Editing a nanobody against a cyanovirin-N homolog

The target was a cyanovirin-N homolog from leotiomyceta: MSFHVTAEDARIEVRDNRTILFARLRREDGEWNDASYELDQIIGNNDGHFQWGGQNFTETAEDIRFHPKEGAAEQPILRARLRDCNGEFHDRDVNLTEIVENVNGEFQAKF

The starting nanobody, numbered sequentially along its chain, was: QVQLVESGGGLVQAEGSLRLSCLVSGDAFRLGVLGWYRQAPGKQREFVARILAAGSTTYADSVRGRFTISKDNSKKTLYLQMGSLQPEDTAVYYCRLHHGGNYWGQGTQVTVSS

Here is the predicted structure of the unmutated complex.
């Protein structure tokens, strides 16, 4: 199930070269669970582009920010400036509904 | 801009082997999640296997141990090695690249006779 319609208070924290997604996720029984997911386990940076199923994007990123309800469709968008192989940074984004899902109150990678 | 072209399908006897290939045009090959899906007549398309950019693989239970997904980054080619084929493996096989959107190949028919 797409996490953004079954989640509350979605946010990120960036520390020690790790970007961690937090939210309260609704369980199948209707109760809520405080959940987290380290995005660097599944998101990388390949030559200045988000790499889906890669690792450790935070180490080569700047200005990492999260918009839990971006745009008219209210999508959870992660934005960052990613360093390319020439050392130049590029503004990129990724919709976290494509990356993680809610499985009974816990985050899981959709891959 | 991204195009995927499967090849390698055909008619094969039960217990036989085939290798499918999927040539991907574009830089997204290295960025996205690559996978194989199949659709048998009258059924919905189902997951077969996927490989992540970091190399991790996942298989449907029905093919685990018989099929192997792999890729060659320099050739931008995704492979599916299919062994111990059974009639229930008969389907159109599709490759998929998922990055920003879903990109599908045209499909290649695999027919396993008993």
């Amino acid at each position: 199930m797409s996490f953004h319609v079954t989640a509350e208070d979605a946010r990120i924290e960036v520390r020690d070269n790790r970007t961690i997604l937090f939210a309260r996720l609704r369980r199948e029984d209707g109760e809520w669970n405080d959940a987290s997911y380290e995005l660097d386990q599944i998101i990388g940076n390949n030559d200045g582009h988000f790499q889906w199923g890669g690792q450790n994007f935070t180490e080569t990123a700047e200005d990492i920010r999260f918009h839990p309800k971006e745009g008219a469709a209210e999508q959870p968008i992660l934005r960052a400036r990613l360093r390319d192989c020439n050392g130049e940074f590029h503004d990129r984004d990724v919709n976290l509904t494509e990356i993680v899902e809610n499985v009974n109150g816990e985050f899981q990678a959709k891959f | 801009q991204v195009q995927l072209v499967e090849s390698g399908g055909g008619l094969v006897q039960a217990e036989g082997s085939l290798r499918l290939s999927c040539l991907v045009s574009g830089d997204a090959f290295r960025l996205g999640v690559l996978g194989w899906y199949r659709q048998a007549p009258g059924k919905q398309r189902e997951f077969v296997a996927r490989i992540l950019a970091a190399g991790s693989t996942t298989y449907a239970d029905s093919v685990r141990g018989r099929f192997t997904i792999s890729k060659d980054n320099s050739k931008k080619t995704l492979y599916l090695q299919m062994g111990s084929l059974q009639p229930e493996d008969t389907a159109v096989y599709y490759c998929r690249l998922h990055h920003g959107g879903n990109y599908w190949g045209q499909g290649t028919q695999v027919t396993v006779s008993s």

All structures and outcomes here were computed from models of the binding interface, and none was measured.

The first variant, A53S in the binder's CDR2, underperformed the starting design in silico by a wide margin. The alanine had rested against target Q51, whereas the serine variant could not be placed reliably on the target. That left no contacts to show why an added hydroxyl mattered so much, and the starting design remained the incumbent.

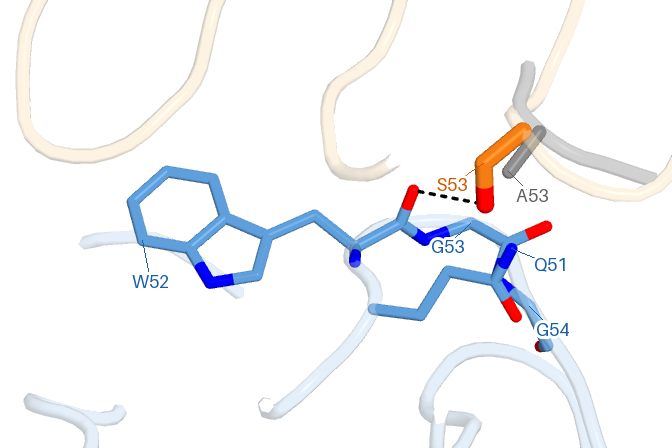
Binder edit A53S beside target Q51, W52, G53 and G54, with the old side chain gray, the new one orange and target residues blue. Only one of the repeated predictions is pictured each time, with dashes for its possible hydrogen bonds; the description keeps to bonds found in a majority of the models.

A53G/G100R came out ahead in the prediction and became the incumbent. Binder G53 traded the alanine's packing for backbone hydrogen bonds to target Q51 and W52. In CDR3, where glycine had only grazed target W52, R100 lay against that ring, made a salt bridge with target D93 and hydrogen-bonded to its backbone. The backbones of binder R100 and G101 also bonded to target E98, although binder H99 lost its bond to target F50. Either edit, or both, could account for the gain.

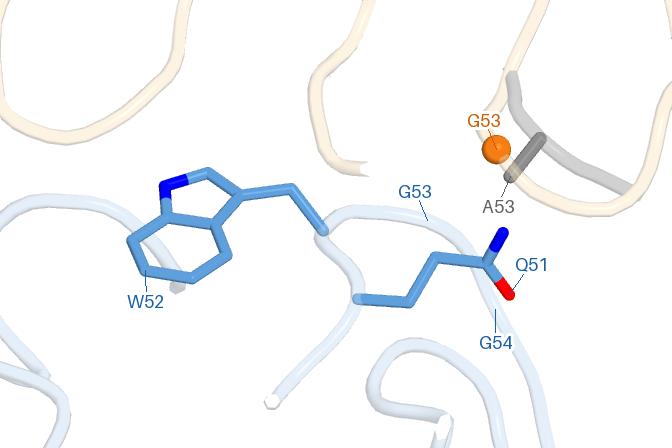
Binder edit A53G with target Q51, W52, G53 and G54.

G101I was predicted to bind much more weakly than the incumbent. The glycine's backbone hydrogen bond to target E98 disappeared, and isoleucine found no lasting contact. Binder R100 gained a salt bridge with E98, but binder R50 and L52 came away from target F111, and binder G53 lost its bond to target W52. A branched residue may have disfavored a CDR3 conformation that glycine allowed.

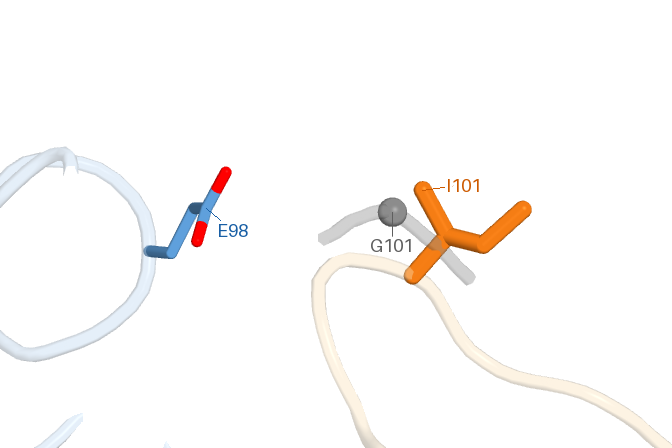
Binder edit G101I near target E98.

V33I/G53S/H98F came out behind in the prediction. Binder I33 touched target W52 and F111 as valine had, and F98 kept the histidine's packing partners. Binder S53 exchanged the glycine's backbone bonds for packing against target Q51 and hydrogen bonds to the backbone of target W52 and G54. That exchange may have been unfavorable, but this variant alone could not separate the edits.

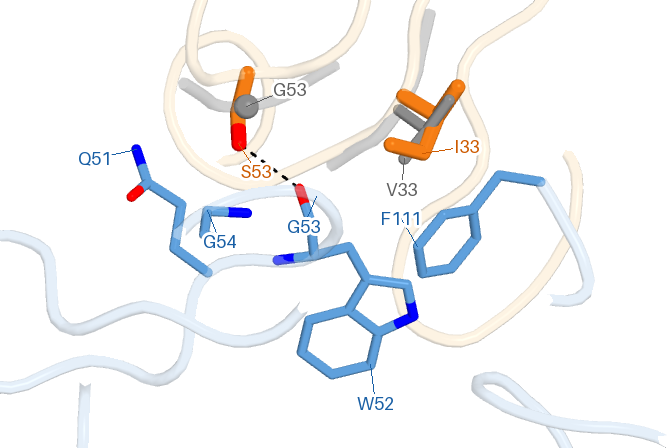
Binder edits G53S and V33I among target Q51, W52, G53, G54 and F111.

H98F alone was predicted to stabilize the complex and was carried forward. Like histidine, the phenylalanine sat against target W52, E98 and F111, and a more hydrophobic ring plausibly suited the aromatic neighbors better. The gain came despite a lost hydrogen bond from binder R30 to the backbone of target N46. It also suggested that V33I, G53S or both had caused the preceding setback.

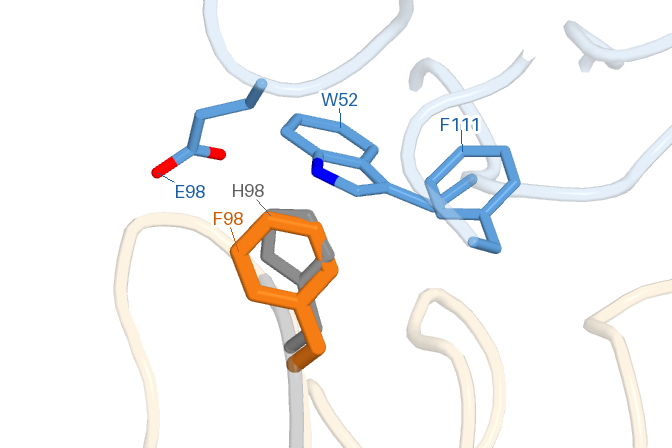
Binder edit H98F with target W52, E98 and F111.

L31F/G32Y/R100M was expected to reduce affinity sharply, and it gave no dependable binding geometry. In the incumbent, binder L31 lay against target N46 and H49, while binder G32 only brushed target W52. The new aromatic rings may have crowded CDR1, and methionine could not have supplied the arginine's salt bridge with target D93.

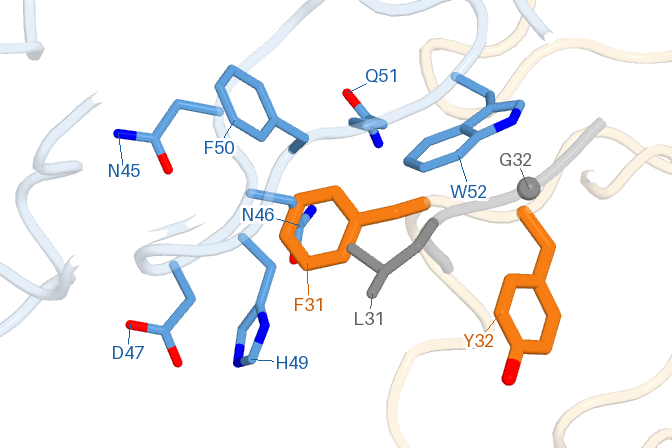
Binder edits L31F and G32Y, overlaid on the earlier design's pose, near target N46, H49, Q51 and W52.

With G53L, the design fell far behind in the prediction, and its position on the target became uncertain. The binder's glycine had brought its backbone close enough to bond with target Q51 and W52. Such a close approach probably left too little room for leucine.

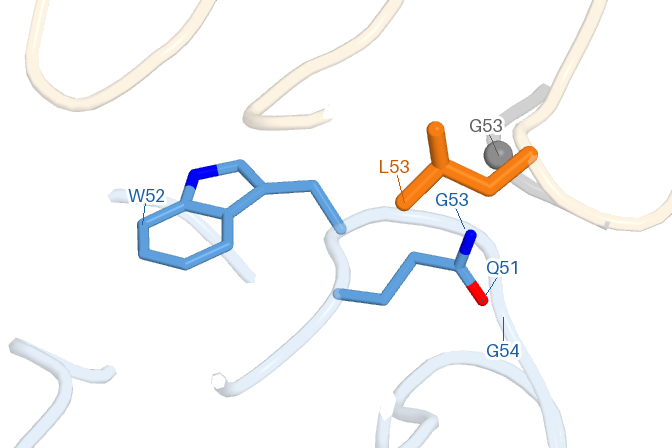
Binder edit G53L, overlaid on the earlier design's pose, beside target Q51, W52, G53 and G54.

L31V/L52V/F98L was predicted to destabilize the complex substantially. Binder V31 touched target Q51 instead of H49, V52 still met target G53, and L98 lacked the phenylalanine's contact with target F111. CDR2 also lost backbone bonds to target Q51 and G53. Each edit shrank a hydrophobic side chain, so poorer filling of the interface was a plausible shared cause.

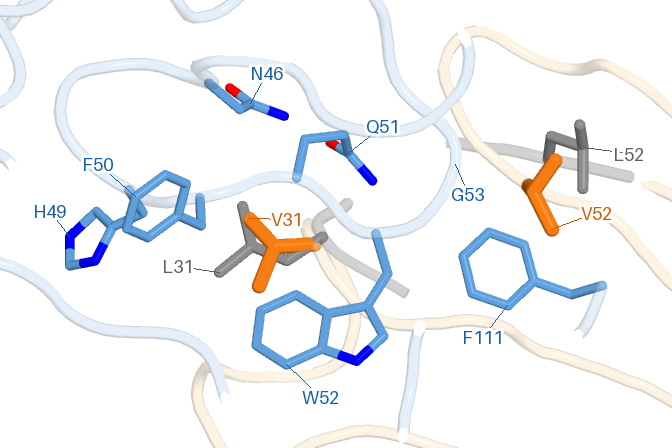
Binder edits L31V and L52V with target N46, H49, Q51, G53 and F111.

H99Y/R100P greatly underperformed in silico. Both new residues still leaned on target W52, but the arginine's links to target D93 and E98 were gone. Proline has neither a positive charge nor a backbone NH, which would explain those losses, although the tyrosine may also have contributed to the outcome.

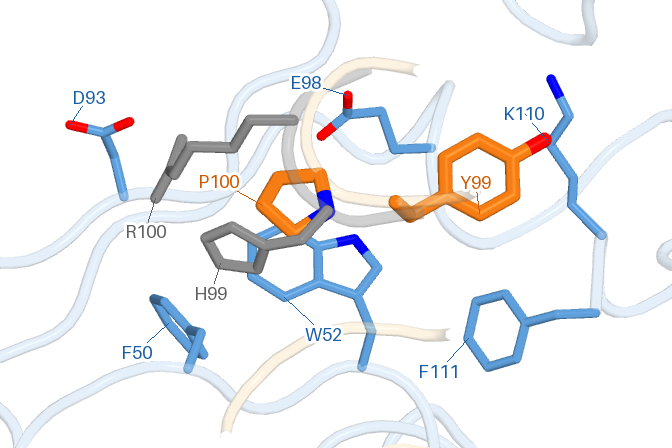
Binder edits R100P and H99Y near target F50, W52, D93 and E98.

For L31R/L52R, the prediction was much weaker binding. Binder R31 kept the leucine's contacts and added a hydrogen bond to target N46. Binder R52 stayed against target G53 and bonded to the backbone of target F111, while binder R50 lost its packing on F111. The new bonds may not have repaid the cost of stripping water from charged groups, or of placing another arginine near R50.

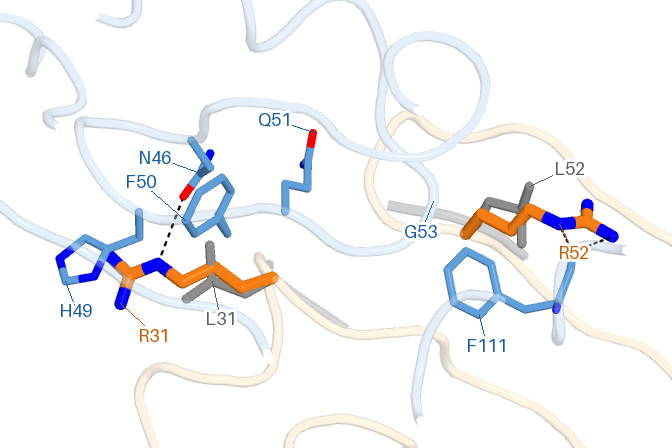
Binder edits L31R and L52R with target N46, H49, G53 and F111.

R50W/H99V/R100F came out far behind in the prediction, with no trustworthy model of the complex. Binder R50 had packed against target F111 and bonded to its backbone, H99 had touched target W52, and R100 had paired with target D93. The hydrophobic replacements probably could not stand in for the arginines' polar interactions, though no single edit could be blamed.

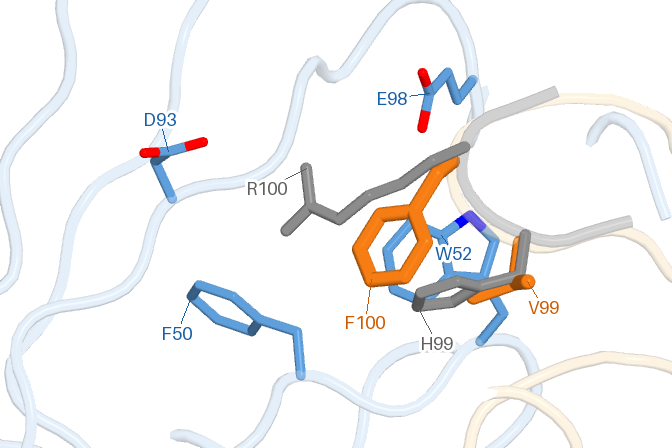
Binder edits R100F and H99V beside target F50, W52, D93 and E98.

The single edit L31H was expected to reduce affinity greatly. Histidine retained the leucine's packing against target N46 and H49 and its backbone bond with target W52, so the contacts did not explain the result. Leucine's shape or nonpolar surface may simply have fitted better.

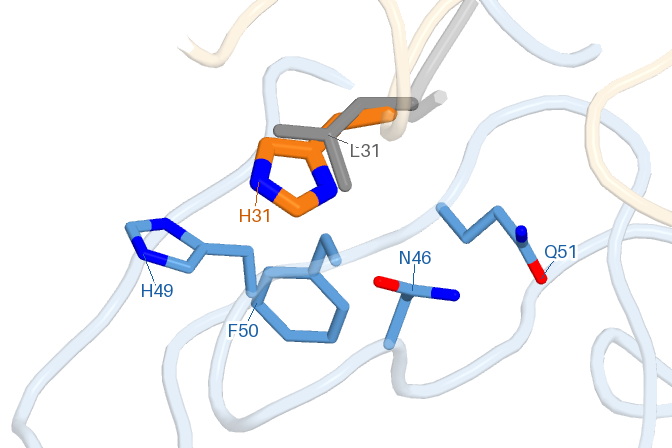
Binder edit L31H with target N46, H49, F50 and Q51.

L31Y/A54S/R100K underperformed heavily in silico. Binder Y31 preserved the leucine's contacts, and S54 added a hydrogen bond to the backbone of target G53 while its packing shifted from target G54 to Q55. Binder K100 still touched target W52 but engaged neither D93 nor E98. Positive charge alone thus seemed unable to reproduce arginine's interactions, although the other edits may have shared in the loss.

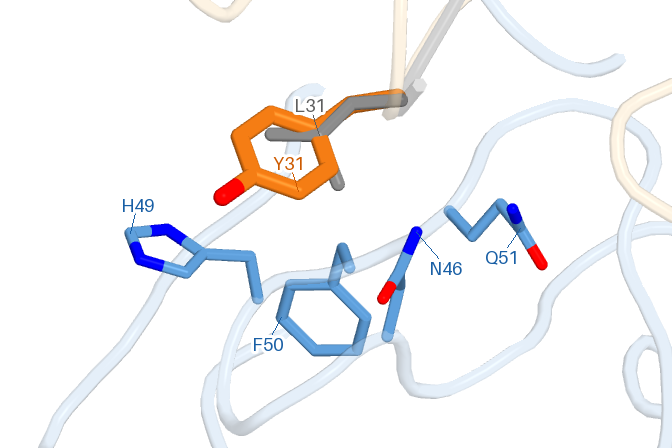
Binder edit L31Y beside target N46, H49, F50 and Q51.

V33R/R50N/A54I was predicted to destabilize the complex severely, and no convincing docked arrangement emerged. Binder V33 had nestled against target W52 and F111, R50 against F111, and A54 against target G54. A long charged residue in the valine's place, a shorter reach at position 50 and added bulk at 54 were all possible causes.

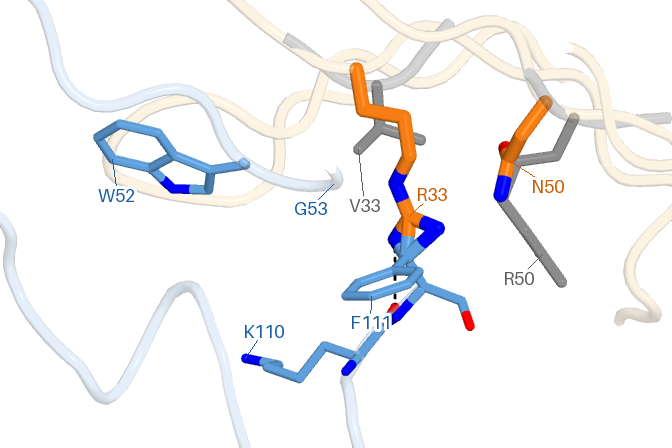
Binder edits V33R and R50N near target W52, G53, K110 and F111.

Far weaker binding was predicted for R50L/F98Y, whose placement on the target was unresolved. Leucine could not have made the arginine's side-chain hydrogen bond to target F111, and tyrosine would have brought a hydroxyl to the site lined by target W52, E98 and F111. Neither explanation was tested separately.

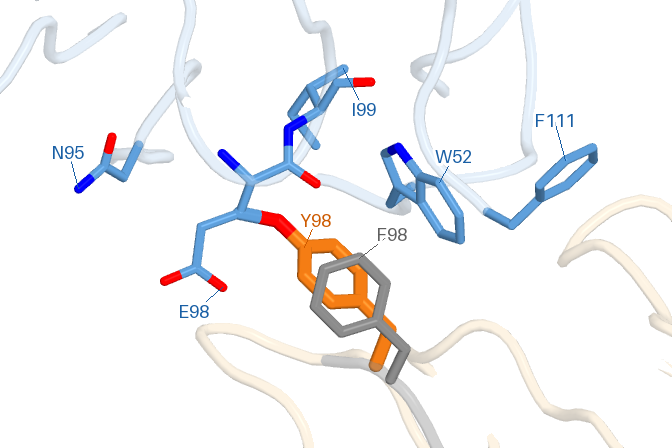
Binder edit F98Y with target W52, N95, E98, I99 and F111.

A28T/A54G/T58S outperformed the incumbent in silico and replaced it. Binder positions 28 and 58 made no persistent target contact before or after. Binder G54 gave up the alanine's packing on target G54 but kept the backbone bond with target G53. No new contact explained the gain; another glycine may have eased the CDR2 turn, or the other edits may have acted indirectly.

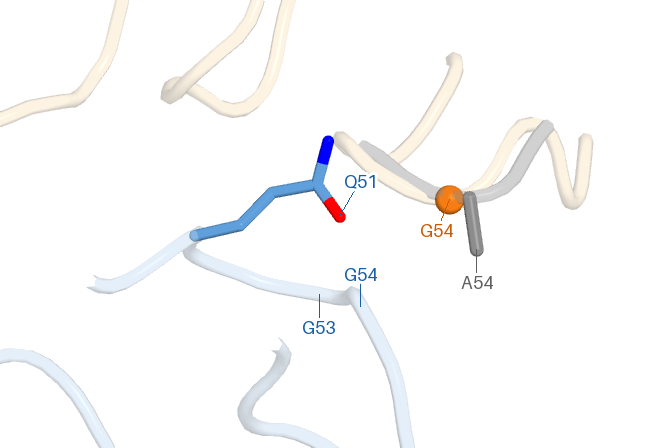
Binder edit A54G beside target Q51, G53 and G54.

G53H was expected to reduce affinity by a large margin. Histidine leaned on target Q51, but the glycine's backbone bonds to target Q51 and W52 were lost. The backbone of binder H53 bonded instead with target G53, which binder G54 no longer did. The loop had apparently shifted to accommodate the side chain.

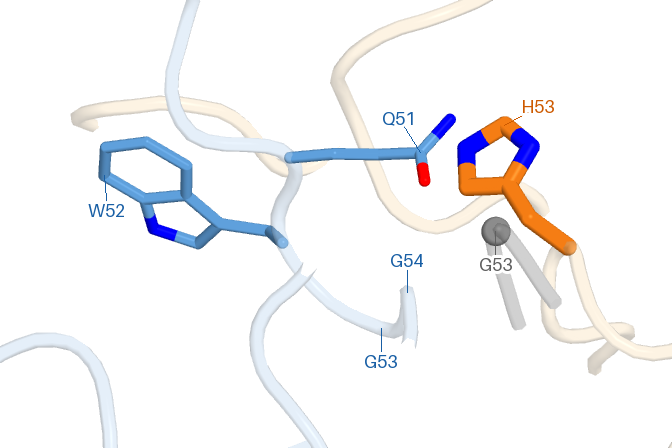
Binder edit G53H, with the old binder overlaid on the new pose, near target Q51, W52, G53 and G54.

L52F/G53A/R100P came out far behind in the prediction and could not be positioned with any certainty. It enlarged a binder residue that had touched target G53 and F111, restored a methyl group beside target Q51, and removed the arginine that had engaged target D93 and E98. Any of these could have contributed.

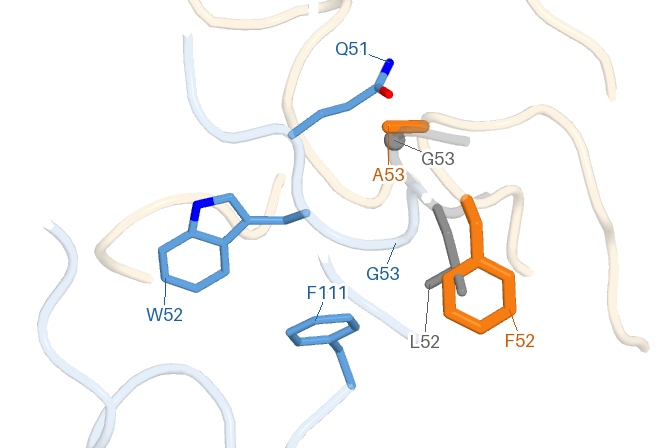
Binder edits L52F and G53A with target Q51, W52, G53 and F111.

The best design overall carried A28T/A53G/A54G/T58S/H98F/G100R. It was predicted to bind much more tightly than the starting nanobody, and its interface was modelled with confidence. Its sequence was: QVQLVESGGGLVQAEGSLRLSCLVSGDTFRLGVLGWYRQAPGKQREFVARILGGGSTSYADSVRGRFTISKDNSKKTLYLQMGSLQPEDTAVYYCRLFHRGNYWGQGTQVTVSS

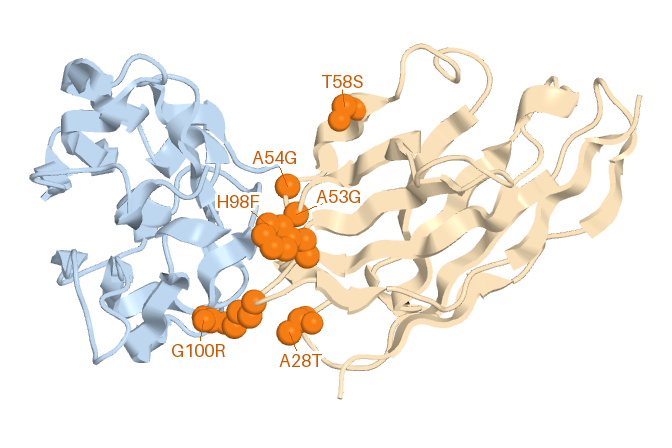
The whole final complex, with the target pale blue, the binder pale orange and the side chains that differ from the start as orange spheres.

The predictions favored a binder that covered target W52 and F111 and made backbone hydrogen bonds along target Q51 to G53. Binder V33, R50, L52, F98, H99 and R100 supplied the aromatic residues' packing partners. Phenylalanine at 98 was the only improvement isolated by a single edit, while the other residues in that group were changed only in combinations. In CDR1, the preferred residue at binder position 31 was leucine, lying against target N46 and H49; every variant with a smaller, aromatic or charged residue there fell far behind.

The predictions also favored glycine where the binder's backbone approached the target, at 53 and 101 and, less certainly, at 54. At 100 they favored arginine, which combined packing on target W52 with a salt bridge to D93 and a backbone bond to E98. The changes to avoid were adding bulk at 53 or 101, replacing L31, giving up R50 or R100, and placing new charges at the nonpolar positions 31, 33 and 52, even when the model showed extra hydrogen bonds.